A minibinder for a Streptomyces pyridoxamine 5'-phosphate oxidase family protein

The surface this binder covers is a stretch of β-strands and a connecting loop on a pyridoxamine 5'-phosphate oxidase family protein from Streptomyces. Valines, alanines, leucines and a proline lie there among several polar side chains. The binder has 73 residues and four helices. All structures and outcomes here come from computed models of the complex, not from measurements.

Target sequence: MPLTADTRHALDLLADADHGQVAASVRALPFLATARHAVVADRLLLRLCGHQRACAGQVVAYGTGAADRWSVQVVGVCETAEPTAEERALFPGEAPADPVYLWVTPEYATVHTEND

Starting binder sequence: MSRFLRNLRLLKSEGISKREILALFIVAYASYVLGPDISPEEVEEGYREFHENYGISKEEMDRVKEEVERRFR

Each round alters the baseline, the best design so far. Residues belong to the binder unless labelled as the target's.

Round 1 tries Glu20→Leu/Glu67→Asp, where Glu20 rests against target Leu32 and Glu67 against target Tyr108. The pair scores far below the starting design. No reliable binding arrangement emerges, so contacts cannot show which substitution is responsible.

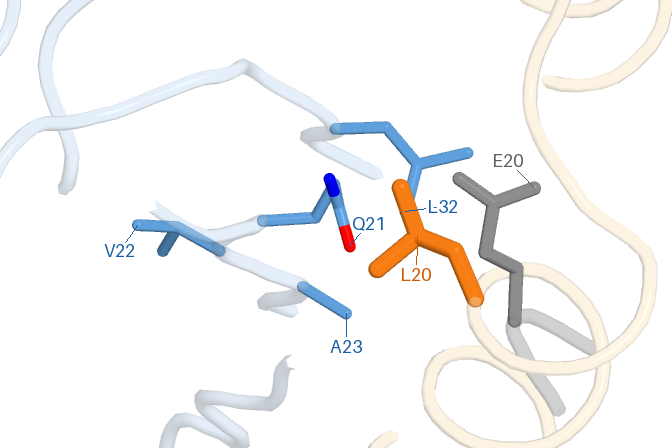
Glu20→Leu near target Gln21 and Leu32, with the old side chain gray, the new one orange and target residues blue. Throughout, dashed lines are the polar contacts of just the one model drawn; only those that persist from model to model count as bonds in the text.

Round 2 makes Leu11→Val/Val68→Ile. Leu11, in helix 1, lies against target Pro30, while Val68 grazes target Tyr108. The change is predicted to be damaging, and the binder's placement becomes uncertain. Valine's shorter reach and weaker helix preference may contribute.

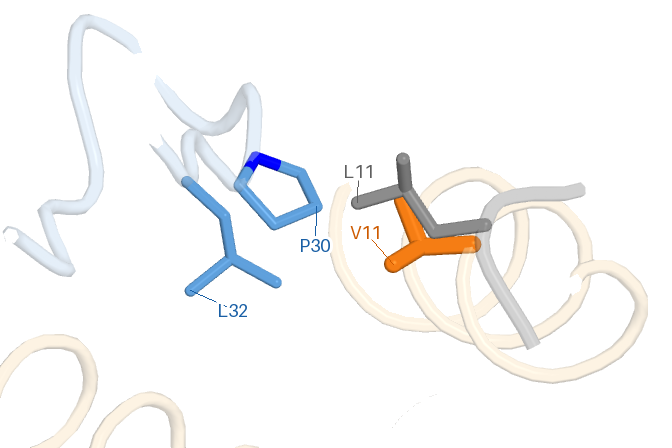
Leu11→Val beside target Pro30 and Leu32.

Round 3 alters helix 2 with Glu20→Gln/Ile26→Thr/Ala28→Tyr/Ser31→Glu. Glu20 meets target Leu32, Ile26 meets target Val75, and the other two brush target Ser25. This design scores above the baseline and replaces it. Gln20 adds a hydrogen bond to target Gln21, Thr26 and Glu31 keep their predecessors' contacts, and Tyr28 has no lasting partner. An amide can both donate and accept hydrogen bonds, which may suit position 20, but no single substitution can take the credit.

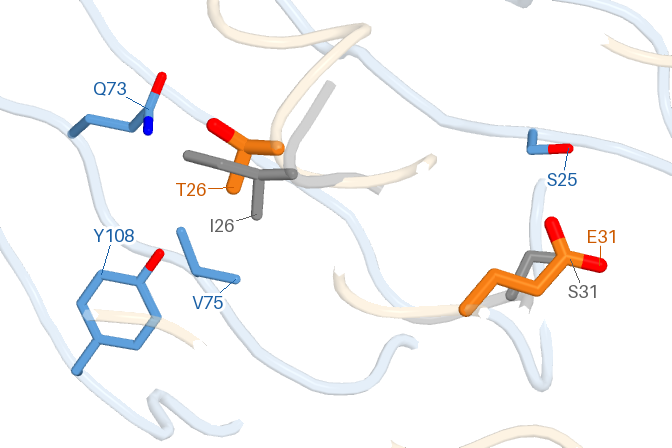
Ile26→Thr/Ser31→Glu with target Ser25, Gln73 and Val75.

In round 4, Leu11→Tyr/Val68→Leu replaces a leucine that now only skims target Pro30 and a valine that sits against target Tyr108. The result falls below the baseline. Tyr11 reaches target Pro30 and Leu32, and Leu68 keeps its partner, but Asn7 loses its packing on target Pro30. The larger ring may gain contact at a neighbour's expense.

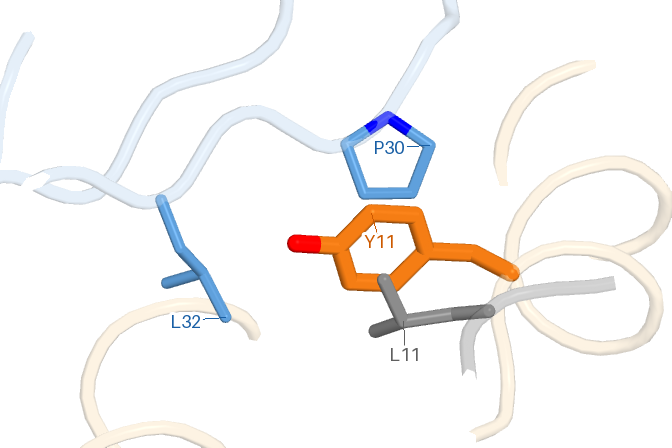
Leu11→Tyr next to target Pro30 and Leu32.

Round 5 brings Arg19→Gln/Glu67→Arg. Arg19 lightly touches target Gly65 and Ser71, and Glu67 leans on target Tyr108. Predicted to be advantageous, both are carried forward. Gln19 hydrogen-bonds to the backbone of target Val72, and Arg67 spans target Tyr108 and Thr110. Elsewhere, Glu31 gains a hydrogen bond to target Ser25, and Arg71 one to the backbone of target Glu107, so the benefit may be spread across the interface.

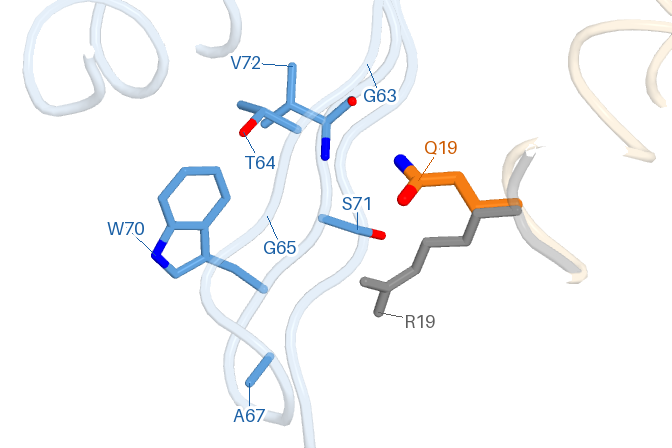
Arg19→Gln among target Gly63, Gly65, Ser71 and Val72.

Round 6 tests Leu8→Ile/Leu11→Phe/Thr26→Tyr/Glu31→Phe. Both leucines touch target Pro30, Leu8 only faintly; Thr26 covers target Val75, and Glu31 bonds to target Ser25. The set is predicted to be severely damaging and yields no dependable complex. Three new aromatic rings may be too bulky for helices lying close to the strands.

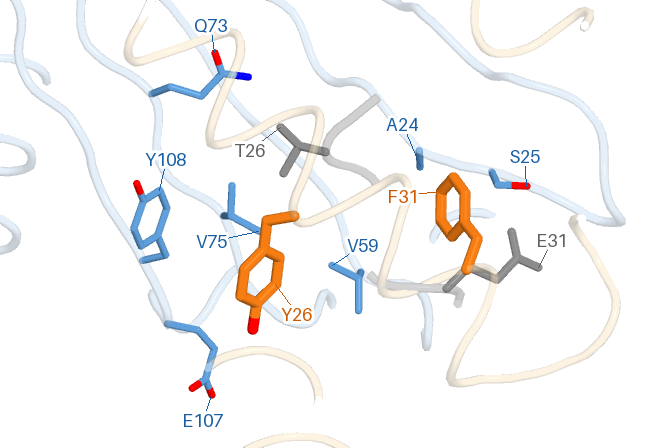
Thr26→Tyr/Glu31→Phe with target Ser25, Val59 and Val75.

Round 7 makes Ile56→Leu/Met61→Leu, at loop and helix 4 positions without persistent target contacts. The variant scores above the baseline and takes its place. Neither leucine engages the target, though Ile38 now meets target Ala28 and Ile16 leaves target Leu32. The contacts offer no clear explanation; a shift in the binder's internal packing is one possibility.

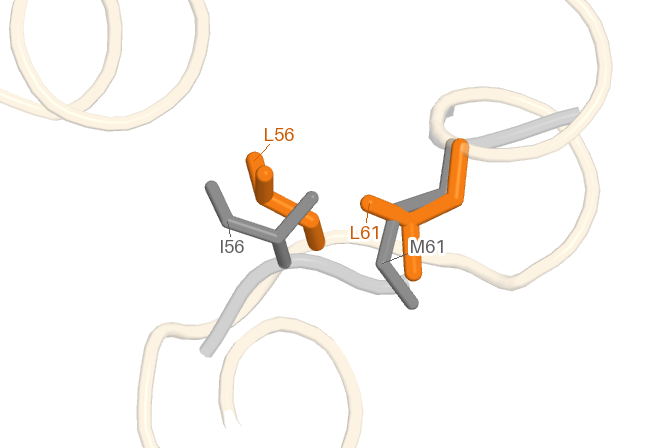
Ile56→Leu/Met61→Leu, with no target residue near enough to draw.

Round 8 combines Arg3→Ala/Leu8→Ala/Val27→Lys/Glu31→Gln. Arg3 and Glu31 hydrogen-bond to the target loop around Arg27, Leu8 grazes target Pro30, and Val27 nestles among target Ala23, Ala24, Ser25, Val60 and Ala61. The combination scores far below the baseline, and the binder cannot be placed with confidence. Burying a lysine's charge in that mostly nonpolar patch is a plausible cause, although it is not tested alone.

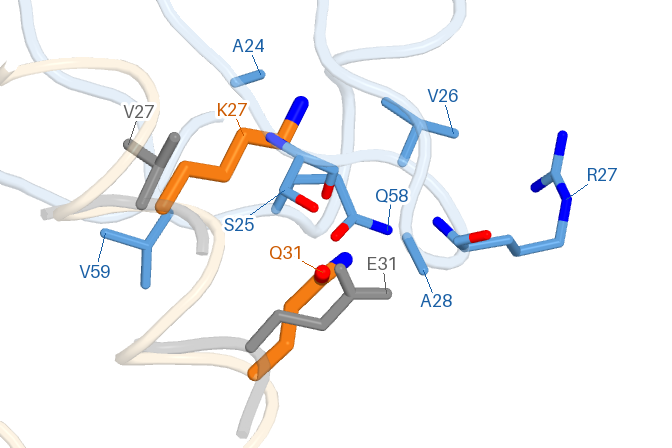
Val27→Lys/Glu31→Gln, overlaid on the baseline pose, with target Ala24, Ser25, Arg27 and Val59.

Round 9 introduces Ala23→Val/Tyr28→Phe. Binder Ala23 just reaches target Ala23, Ala61 and Gln73, while Tyr28 brushes target Ser25. The prediction is that this is strongly damaging. Val23 presses on the alanine's neighbours and target Tyr62, and Phe28 has no stable contact. Meanwhile Leu24 loses target Pro30 and Thr26 loses target Val75, suggesting that the extra bulk wedges helix 2 out of position.

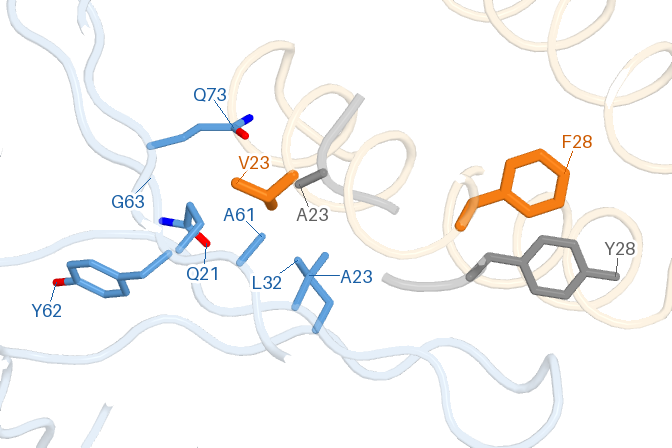
Ala23→Val/Tyr28→Phe with target Ala23, Ala61, Tyr62 and Gln73.

Round 10 tries Glu31→Gln/Arg71→Pro. Glu31 hydrogen-bonds to target Ser25 and the backbone of target Arg27 and Ala28; Arg71 lies along target Glu107 and Tyr108. The variant lands far below the baseline. Gln31 keeps only the serine bond, and Pro71 only the tyrosine contact. Proline lacks a backbone NH and may distort helix 4, but the two effects cannot be separated.

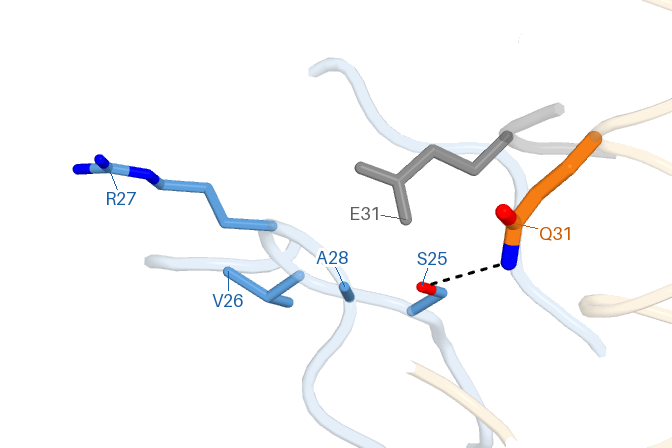
Glu31→Gln beside target Ser25, Arg27 and Ala28.

Round 11 restores two starting residues with Glu31→Ser/Arg67→Glu, replacing that same hydrogen-bonding glutamate and an arginine resting on target Tyr108. This is predicted to be tolerated, scoring about level, and the baseline stays. Ser31 merely grazes target Ser25, Glu67 retains the tyrosine, and Phe4, Asn7 and Phe72 gain contacts. Glu31's bonds thus appear dispensable here, which casts more suspicion on the previous round's proline.

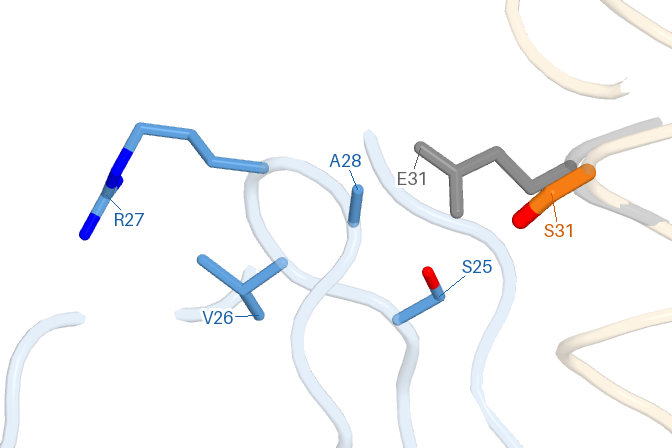
Glu31→Ser beside target Ser25, Val26, Arg27 and Ala28.

In round 12, Gln20→Thr/Arg67→Met replaces the partners of target Gln21 and Tyr108, respectively. The design scores about the same as the baseline and is not kept. Thr20 trades the hydrogen bond for packing against target Leu32, and Met67 still meets the tyrosine. That contact seems to need no particular charge.

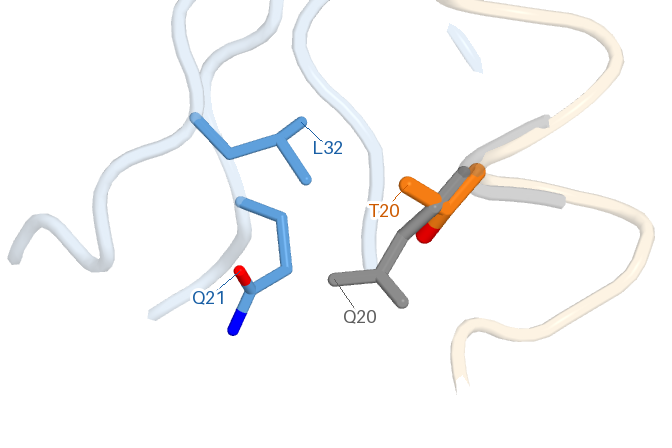
Gln20→Thr with target Gln21 and Leu32.

Round 13 makes Leu24→Lys/Phe72→Leu. Leu24 sits against target Ala23, Pro30 and Leu32, and Phe72 against target Val59, Val75 and Glu107. Together they are predicted to be highly damaging, leaving no trustworthy pose. A charge on one hydrophobic patch, a smaller side chain on the other, or both could be responsible.

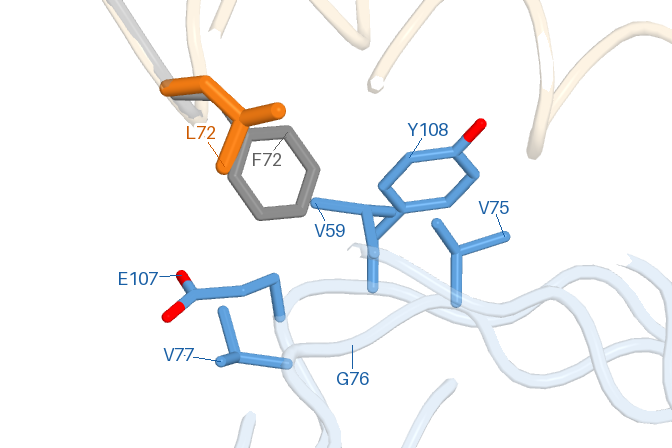
Phe72→Leu, overlaid on the baseline pose, with target Val59, Val75 and Glu107.

Round 14 tests Phe4→Leu/Ile38→Leu. Phe4 covers target Ala28, Leu29 and Pro30 and shares a backbone hydrogen bond with that alanine, which Ile38 also touches. The score drops far below the baseline's. Leu38 preserves its contact, but Leu4 holds only target Pro30, and Arg3 and Leu11 lose packing too. This suggests that the aromatic ring helps seat helix 1.

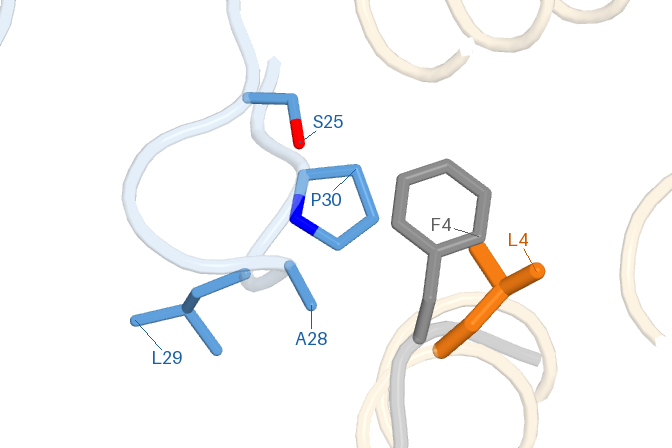
Phe4→Leu near target Ala28, Leu29 and Pro30.

Round 15 applies Arg71→Met/Phe72→Val. Arg71 contacts target Glu107 and Tyr108, and Phe72 target Val59, Val75 and Glu107. The pair scores below the baseline. Val72 has no lasting target contact, while Met71 spreads onto both target valines, perhaps partly making up for the missing ring.

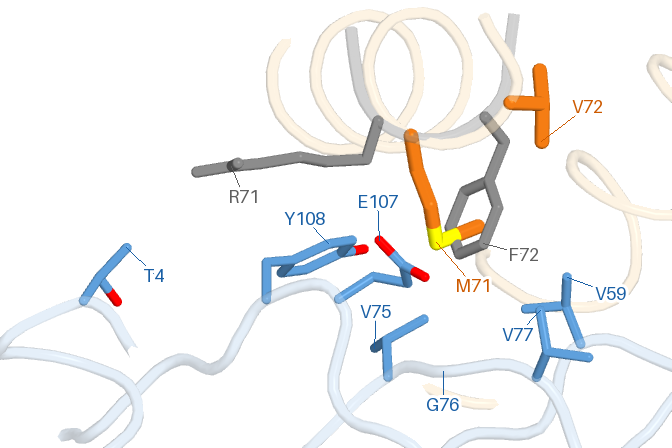
Arg71→Met/Phe72→Val with target Val59, Val75, Glu107 and Tyr108.

Round 16 makes Leu34→Gln/Tyr47→Arg. Leu34 skims target Val59, and Tyr47, in helix 3, has no regular target partner. The change is predicted to be advantageous and is kept. The contacts remain as they were and do not explain the gain; more polar side chains may simply suit these positions.

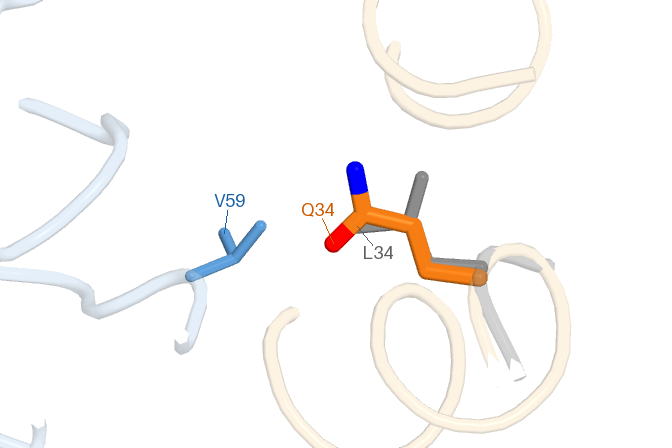
Leu34→Gln near target Val59.

The round 16 design is the best overall, carrying the substitutions of rounds 3, 5, 7 and 16. It scores far above the start, and its interface is predicted with confidence.

Final binder sequence: MSRFLRNLRLLKSEGISKQQILALFTVYYAEYVQGPDISPEEVEEGRREFHENYGLSKEELDRVKERVERRFR

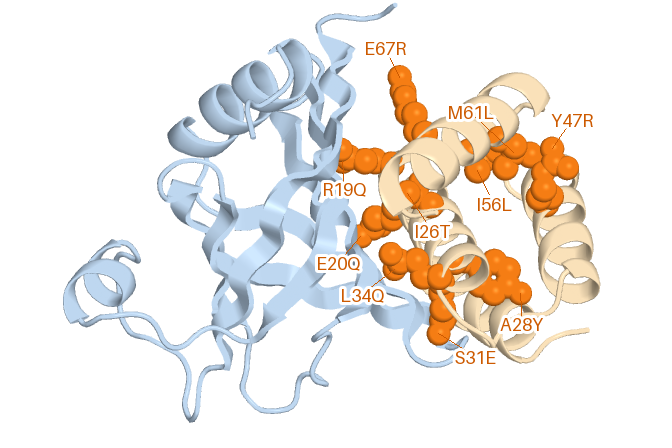
The final complex, with the target pale blue, the binder pale orange and side chains that differ from the start as orange spheres.

Against this target, the predictions favor a closely fitted hydrophobic centre with an aromatic ring on each side. Leu24 and Val27 cover the strands around target Ala23, Phe4 lies over the target's Ala28 to Pro30 with Leu11 in support, and Phe72 covers target Val59 and Val75. Small side chains at binder positions 23 and 26 appear to let helix 2 sit close. Around this centre, the favored design uses Gln19, Gln20 and Glu31 for hydrogen bonds and long side chains at 67 and 71 against target Tyr108, with some latitude at 20, 31 and 67. Positions with little or no target contact are also worth varying.

The predictions disfavor designs with lysine at 24 or 27, smaller replacements for either phenylalanine, added bulk at 11, 23 or 26, or proline at 71. Because every round changes several residues together, each of these preferences remains an inference.